# Redesigning an antibody against arsenate reductase

The target is arsenate reductase from Flavobacteriaceae, whose residues carry no prefix: MGIFATNKNQITLIYNSETSVGKQIYSYVVDSKREVRTIDSSKTSITPTQWVEISKELGLEINQLINKEDPDFKKNFNKEIKLENQDWLKIIVNNPELIKFSILIIKNSFYILDTPSDFLKFTKDQED

The starting antibody Fv has heavy (H:) and light (L:) chains, each numbered sequentially: VH: QVQLKESGPGLVAPSQSLSITCTVSGFSLTIAKMHWVRQPPGKGLEWLGIIFGFGIPLYDSALMSRLSISKDNSKSQVFLKMNSLQSTDTAMYYCASSWLSEDSYLEYWGQGTLVTVSA VL: DVLMTQTPLSLPVSLGDQASISCRSSQIVSFNPNDTYLEWYLQKPGQSPKLLIYKASNRFSGVPDRFSGSGSGTDFTLKISGVEAEDLGVYYCFQNFLAPDTFGGGTQLEIK

Computed backbone of the complex, before any changes:
Amino acid sequence: MGIFATNKNQITLIYNSETSVGKQIYSYVVDSKREVRTIDSSKTSITPTQWVEISKELGLEINQLINKEDPDFKKNFNKEIKLENQDWLKIIVNNPELIKFSILIIKNSFYILDTPSDFLKFTKDQED
Amino acid sequence: QVQLKESGPGLVAPSQSLSITCTVSGFSLTIAKMHWVRQPPGKGLEWLGIIFGFGIPLYDSALMSRLSISKDNSKSQVFLKMNSLQSTDTAMYYCASSWLSEDSYLEYWGQGTLVTVSA
Amino acid sequence: DVLMTQTPLSLPVSLGDQASISCRSSQIVSFNPNDTYLEWYLQKPGQSPKLLIYKASNRFSGVPDRFSGSGSGTDFTLKISGVEAEDLGVYYCFQNFLAPDTFGGGTQLEIK
Repeated sequence: MGIFATNKNQITLIYNSETSVGKQIYSYVVDSKREVRTIDSSKTSITPTQWVEISKELGLEINQLINKEDPDFKKNFNKEIKLENQDWLKIIVNNPELIKFSILIIKNSFYILDTPSDFLKFTKDQED
Repeated sequence: QVQLKESGPGLVAPSQSLSITCTVSGFSLTIAKMHWVRQPPGKGLEWLGIIFGFGIPLYDSALMSRLSISKDNSKSQVFLKMNSLQSTDTAMYYCASSWLSEDSYLEYWGQGTLVTVSA
Repeated sequence: DVLMTQTPLSLPVSLGDQASISCRSSQIVSFNPNDTYLEWYLQKPGQSPKLLIYKASNRFSGVPDRFSGSGSGTDFTLKISGVEAEDLGVYYCFQNFLAPDTFGGGTQLEIK
């Protein structure tokens, strides 16, 4: 449970509107006609506590939120770097563009959306 | 033996810039996290920022518009620059180190260098 | 930013007494109880700070057993059993979980 919790009919989408994939995911989710709460990570800072909740609910360590093979990561970082998780948290908070996926929250469950089509499996389960 | 030593200007006029150098020995900057901490006279400790061994700095949010932290690995030196000094920037300035891939505690500290901002 | 509040600001003691210093953070500074990024430092007059406790409860190498740290979440305590003259100075709690890293305001341990 946390500040991202929603009721049975409300979903929350965390996305980055400055990325093409983020915009596409936004369009799919908003067009679903569901009650949607959106958080644009490019315009609203995700707090460190919120990132910790995201990692916990996804079953991932903080560093696993970053794709270390992504060219944007490799510009400033070596994929072999070993840091403590709180250092990764500080880096993510100050460089949120390193997070390449969107996050869908439905009925207090967290899901990664890498592509717009990833959302489609949730529309079938939520028929009117 | 691990040693850290700060070197600064002593007295600086208001509105000028501060430059402090932390010289380290006994380890490579590439495996460390280097912190800057200050202490105004008679007051508590205040964290200013960090530079990771791979060269990326993070700063105190209130001071980040005036701060710059950088380093030169070959000279074993870490640099703190602060612009637009005010009398409230008078403090003892410390550098401190922790290891990049281990527990983050501030194991080694320099002796500090006093910087006084006065007309 | 995480605000670290220490109490008391001044703690007069007699040698041999137990001392207890409280530190409260405005936010949780841990991934879990065993992974709490809370440290205690002692600064003696004219000296640089020295590490006493890390991860809330672990004594740093060479720190006497009379020092113990405890707490989780947002409430932390440093206890000193049998205060000695060498323990006098200012104690700071410090969180390094969230940038900016932050110190508490300090607690001065002094003789009555």

All structures and binding outcomes here are computed predictions, and none has been measured.

## Round 1

With glycine in place of H:Phe52, phenylalanine in place of H:Leu58, histidine in place of H:Ser101 and glutamate in place of L:Leu98, the predicted binding outlook is strongly negative. No reliable complex emerges, so the starting design remains the template, the best design so far. The original side chains meet Asp87, Lys90 and Asn94, Lys82, and Pro48, respectively. Removing a ring and putting a charge against nonpolar Pro48 are plausible costs.

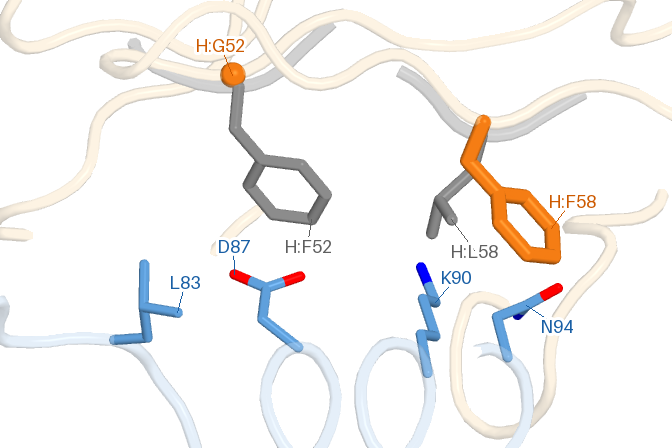
Phenylalanine in place of H:Leu58 and glycine in place of H:Phe52, overlaid on the earlier pose near Asp87, Lys90 and Asn94, with old side chains gray, new ones orange and target residues blue. These views use one predicted model apiece and draw its polar contacts as dashes; the discussion ignores those that don't recur across predictions.

## Round 2

With leucine in place of H:Phe54, asparagine in place of L:Tyr37, leucine in place of L:Asn96 and glutamine in place of L:Phe97, the complex shows greatly impaired predicted binding. Its geometry is uncertain. The template's rings cover Phe77, Ile81 and Leu83 (H:Phe54), Gln86 (L:Tyr37) and Leu89 (L:Phe97), and smaller replacements probably leave gaps.

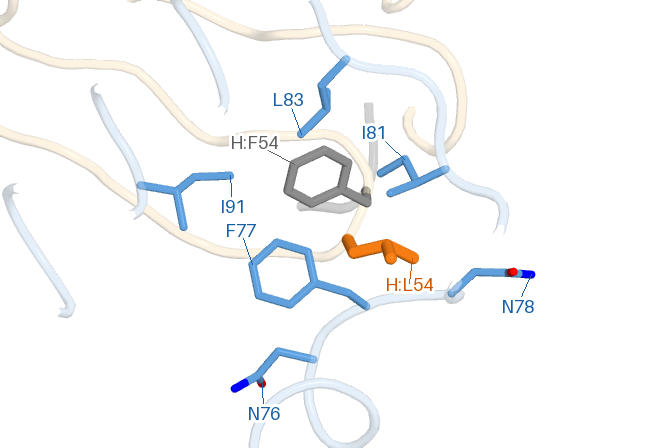
Leucine in place of H:Phe54, with Phe77, Ile81 and Leu83.

## Round 3

This mutant has threonine in place of H:Ser104 and tyrosine in place of L:Phe31; predicted binding is enhanced. The tyrosine keeps the contacts with Val52 and Leu89, reaches Pro48 and Thr49, and hydrogen-bonds to Gln86. The threonine trades serine's hydrogen bonds to Glu84 and Gln86 for packing against Gln86.

The antibody also shifts, bringing H:Phe52 onto Leu83 and H:Phe54 onto Phe73. Better burial of these rings may contribute. Both substitutions enter the template.

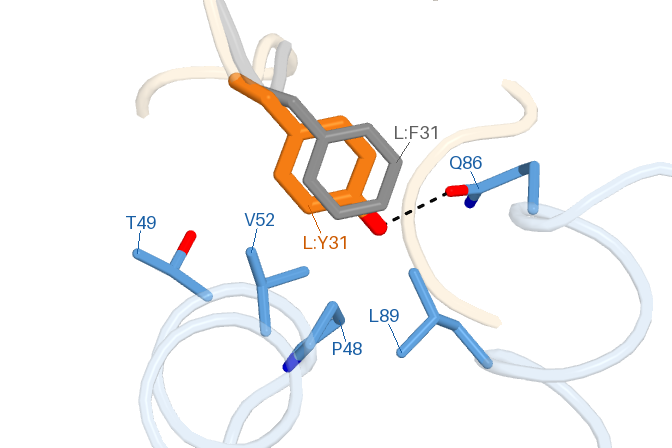
Tyrosine in place of L:Phe31, with the old binder overlaid on the new pose near Pro48, Val52, Gln86 and Leu89.

## Round 4

Per the model, binding with tyrosine in place of H:Phe52 and serine in place of H:Ile56 moves sharply downward from the template. The antibody cannot be placed reliably. H:Phe52 lies against Leu83, Asp87 and Ile91, and H:Ile56 against Phe73. Both replacements bring hydroxyls to largely nonpolar surroundings, where shedding water may go unrewarded.

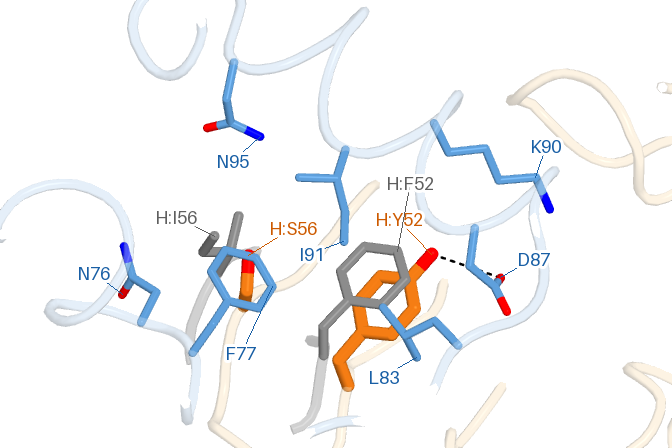
Tyrosine in place of H:Phe52 and serine in place of H:Ile56, with Phe77, Leu83, Asp87 and Ile91.

## Round 5

Our model suggests that asparagine in place of H:Phe52, leucine in place of H:Phe54, tyrosine in place of L:Phe97 and serine in place of L:Ala99 together severely hinder recognition of the target. No dependable pose results. The light-chain positions border Pro48 and Asn94. The likelier cost is losing both heavy-chain rings from the hydrophobic patch of Phe73, Phe77, Ile81, Leu83, Trp88 and Ile91.

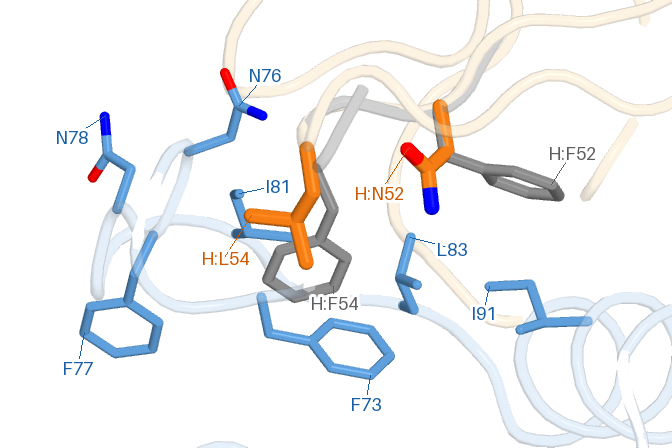
Leucine in place of H:Phe54 and asparagine in place of H:Phe52, overlaid on the earlier pose near Phe73, Phe77, Leu83 and Ile91.

## Round 6

With arginine in place of H:Thr104, phenylalanine in place of L:Tyr31, aspartate in place of L:Tyr37 and phenylalanine in place of L:Leu98, the computed outlook is strongly negative. The binding mode is unresolved. L:Leu98 touches Pro48, while the other original residues converge on Gln86. Introducing charges around this neutral amide may disrupt its packing.

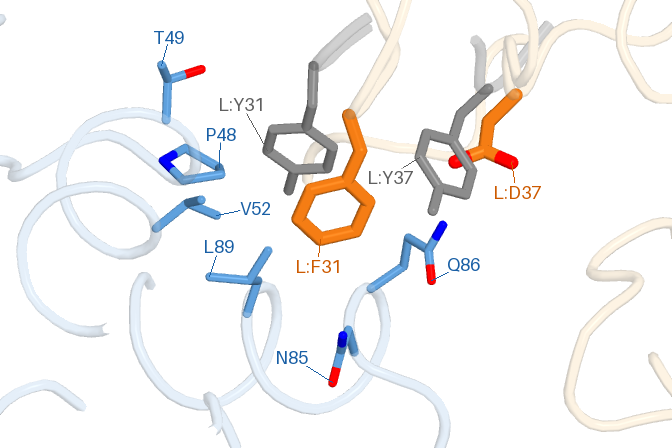
Phenylalanine in place of L:Tyr31 and aspartate in place of L:Tyr37, with Val52, Gln86 and Leu89.

## Round 7

With lysine in place of H:Asp103 and valine in place of L:Ala99, the complex shows improved predicted binding. Alanine only grazes Asn94, whereas the larger valine rests against Lys90, whose long hydrocarbon stem suits a nonpolar neighbor.

Neither residue at H:103 makes a lasting contact, but the aspartate sits near Glu84 in the starting design, so reversing its charge may ease repulsion. Glu84 now meets H:Thr104 and forms a salt bridge with L:Lys55. Both substitutions are carried forward.

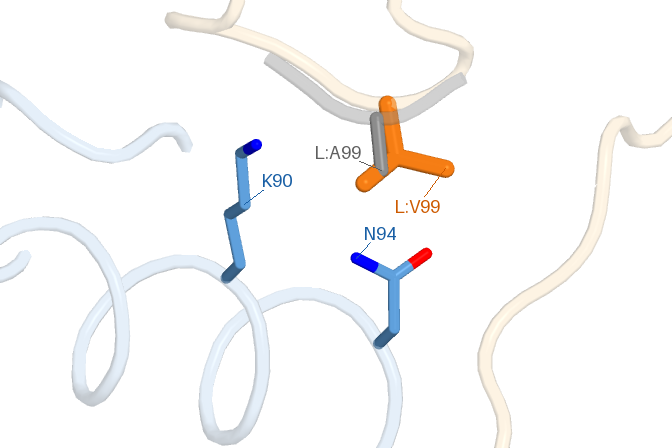
Valine in place of L:Ala99, with Lys90 and Asn94.

## Round 8

This mutant has threonine in place of L:Ser30 and asparagine in place of L:Asp35; modelled binding is diminished. Neither CDR-L1 position holds the target before or after, yet the pose shifts. H:Phe54 and H:Ile56 leave Phe73, and H:Lys33 leaves Leu83. New contacts with Phe77, Leu83 and Glu84 apparently do not compensate, and the template stands.

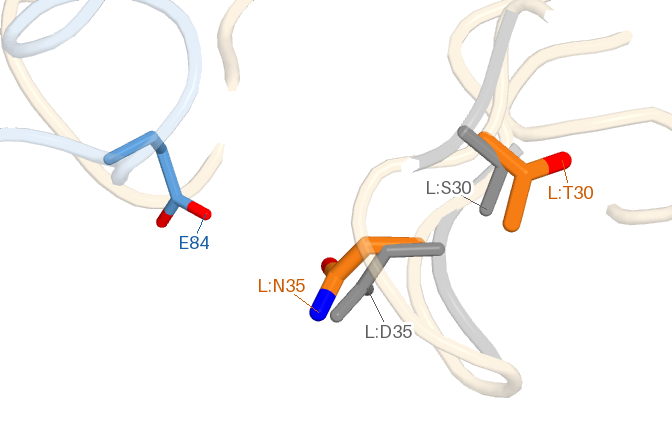
Asparagine in place of L:Asp35 and threonine in place of L:Ser30, with the old binder overlaid on the new pose and Glu84 drawn.

## Round 9

Per the model, binding with phenylalanine in place of L:Tyr31 and proline in place of L:Lys55 moves neither up nor down appreciably. The hydrogen bond to the Gln86 backbone and the Glu84 salt bridge both vanish, while the ring keeps Val52 and Leu89 and gains Pro48. Those polar links seem dispensable here, perhaps because water competes for them. The template is retained.

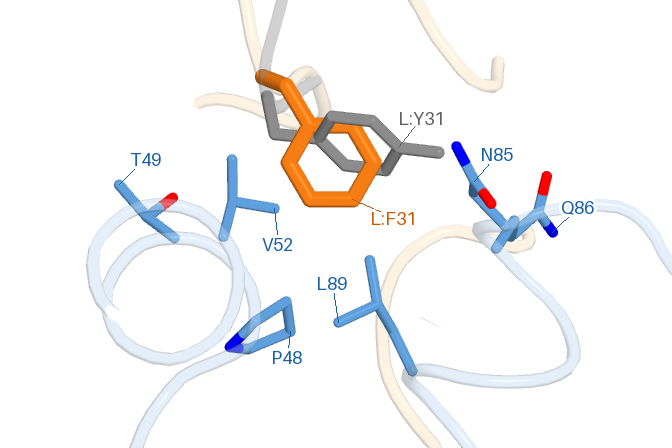
Phenylalanine in place of L:Tyr31, with Pro48, Val52, Gln86 and Leu89.

## Round 10

Our model suggests that tyrosine in place of H:Trp99, aspartate in place of L:Asn32, asparagine in place of L:Asp35 and valine in place of L:Ala56 together enhance recognition of the target. None of these positions steadily touches it, before or after. L:Tyr31 gains Asn85, but the contacts do not really explain the result.

All four join the template, including L:Asn35, which accompanied a predicted loss in round 8. A combination's outcome need not describe each member.

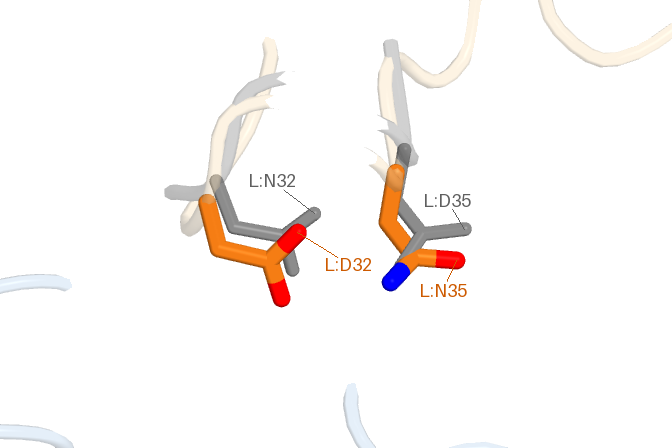
Asparagine in place of L:Asp35 and aspartate in place of L:Asn32, with no target residue close enough to draw.

## Round 11

With proline in place of H:Phe52, methionine in place of H:Ile56, arginine in place of H:Ser101 and leucine in place of L:Phe97, the predicted outlook is negative. Proline gives up Leu83, Asp87 and Ile91, and arginine loses serine's hydrogen bond to the Lys82 backbone. Methionine extends to Asn95 and Leu98, and leucine adds Gln86, but these gains apparently cannot offset the losses.

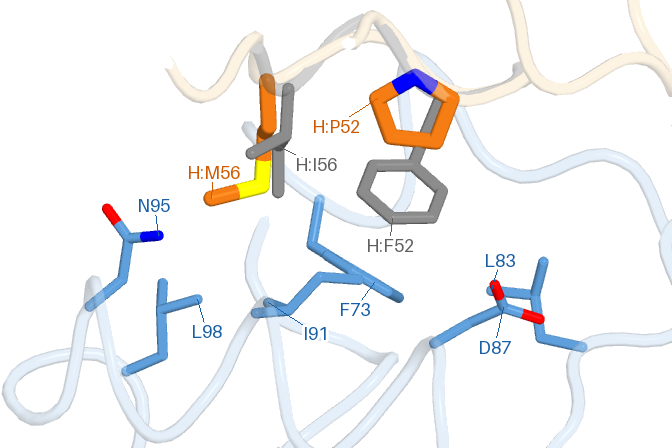
Methionine in place of H:Ile56 and proline in place of H:Phe52, with Phe73, Leu83, Ile91 and Leu98.

## Round 12

With methionine in place of H:Phe54, threonine in place of H:Leu58, histidine in place of H:Glu102 and phenylalanine in place of L:Leu98, the complex shows impaired predicted binding. Methionine covers much of the hydrophobic patch but misses Leu83 and Trp88, and the shorter threonine loses Lys90. Histidine keeps the backbone hydrogen bond with Lys82, and phenylalanine still meets Pro48. Thinner packing by the heavy chain is a plausible cause.

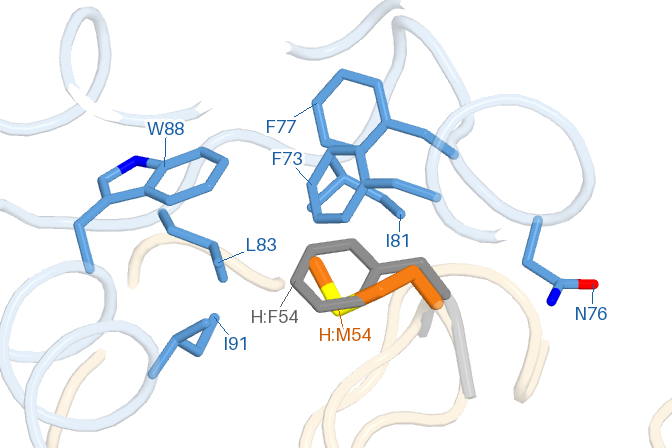
Methionine in place of H:Phe54, with Phe73, Phe77, Leu83 and Trp88.

## Round 13

This mutant has tyrosine in place of H:Thr104 and isoleucine in place of L:Tyr31; predicted binding is roughly preserved. Isoleucine holds Val52 and Leu89 but releases Asn85 and Gln86. The new tyrosine spans Glu84 and Gln86, possibly making up the difference. The template does not change.

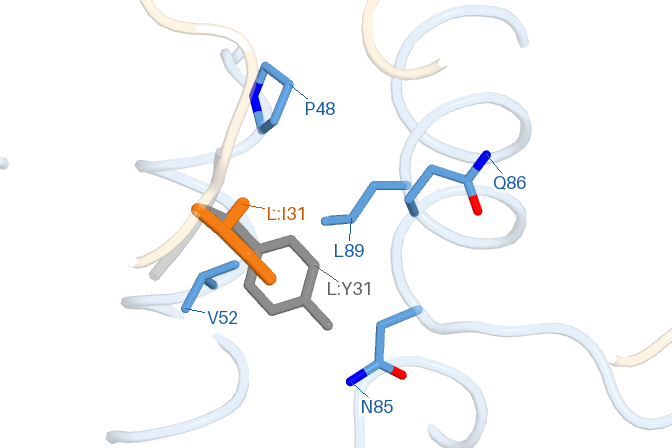
Isoleucine in place of L:Tyr31, with Val52, Asn85, Gln86 and Leu89.

## Round 14

Per the model, binding with tyrosine in place of H:Thr30, arginine in place of H:Ile31, histidine in place of L:Tyr31 and lysine in place of L:Val99 moves far downward. No trustworthy arrangement is found. In the template, H:Thr30 hydrogen-bonds to Asn78, and H:Ile31 lies along Asn78, Glu80 and Ile81. Histidine may be too polar for Val52 and Leu89, and the new lysine could repel Lys90.

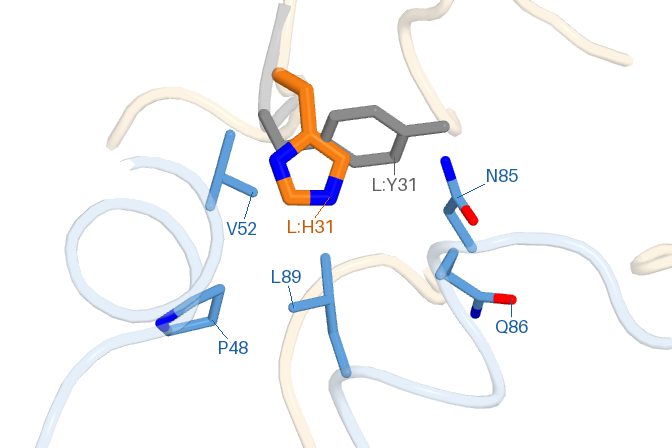
Histidine in place of L:Tyr31, overlaid on the earlier pose near Val52, Gln86 and Leu89.

## Round 15

Our model suggests that arginine in place of L:Lys55 and alanine in place of L:Leu98 together hinder recognition of the target. Arginine maintains the Glu84 salt bridge, whereas alanine no longer reaches Pro48 and only brushes Lys90. The lost nonpolar contact is the likelier explanation.

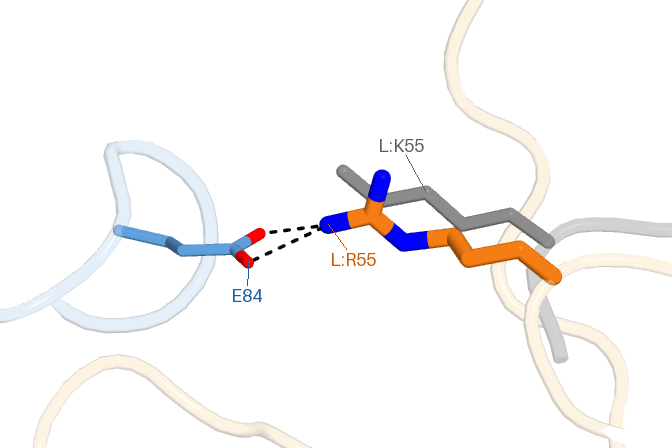
Arginine in place of L:Lys55, with Glu84.

## Round 16

With phenylalanine in place of H:Thr30 and leucine in place of L:Phe97, the predicted outlook is about neutral. Phenylalanine forfeits the Asn78 hydrogen bond and merely skims Asn78 and Ile81. Leucine keeps Pro48 and adds Gln86, so small gains and losses may cancel. Neither is adopted.

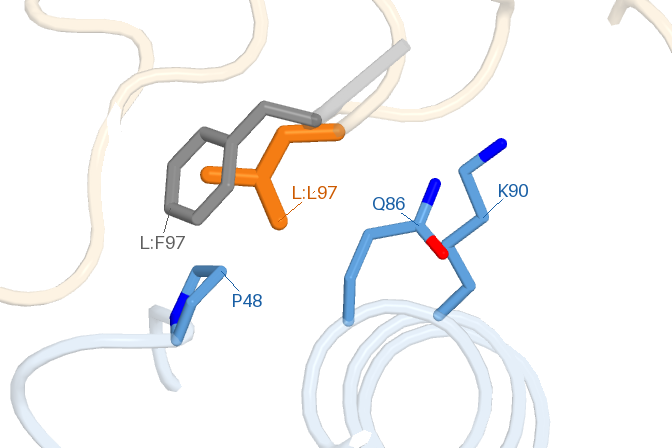
Leucine in place of L:Phe97, with Pro48, Gln86 and Lys90.

## What the predictions favor

The best design is the round 10 template, which combines the substitutions of rounds 3, 7 and 10. It has a confidently modelled interface and is predicted to bind far better than the start.

Its sequence is: VH: QVQLKESGPGLVAPSQSLSITCTVSGFSLTIAKMHWVRQPPGKGLEWLGIIFGFGIPLYDSALMSRLSISKDNSKSQVFLKMNSLQSTDTAMYYCASSYLSEKTYLEYWGQGTLVTVSA VL: DVLMTQTPLSLPVSLGDQASISCRSSQIVSYDPNNTYLEWYLQKPGQSPKLLIYKVSNRFSGVPDRFSGSGSGTDFTLKISGVEAEDLGVYYCFQNFLVPDTFGGGTQLEIK

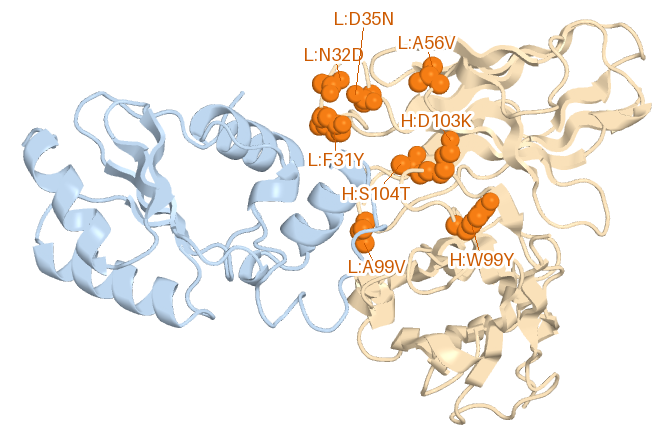
The final complex, with the target pale blue, the binder pale orange and side chains that differ from the start as orange spheres.

The predictions favor phenylalanines at H:52 and H:54, covering the hydrophobic patch around Phe77, Leu83 and Ile91. Every variant replacing either fares worse, though none does so in isolation. Nonpolar support comes from H:Ile56 at Phe73, H:Leu58 and L:Val99 at Lys90, and L:Leu98 at Pro48. Val52 and Leu89 suit a sizable hydrophobic side chain at L:31, with tyrosine, phenylalanine and isoleucine all appearing workable.

Among the polar contacts, L:Tyr37 serves Glu84 and Gln86, while H:Ser101 and H:Glu102 hydrogen-bond to the Lys82 backbone. The salt bridges from H:Lys33 to Asp87 and L:Asp101 to Lys90 persist, although neither is tested by substitution. The L:Lys55 bridge appears less essential.

The models argue against shrinking the central rings, putting polar groups on the hydrophobic patches, and placing like charges beside Glu84 or Lys90.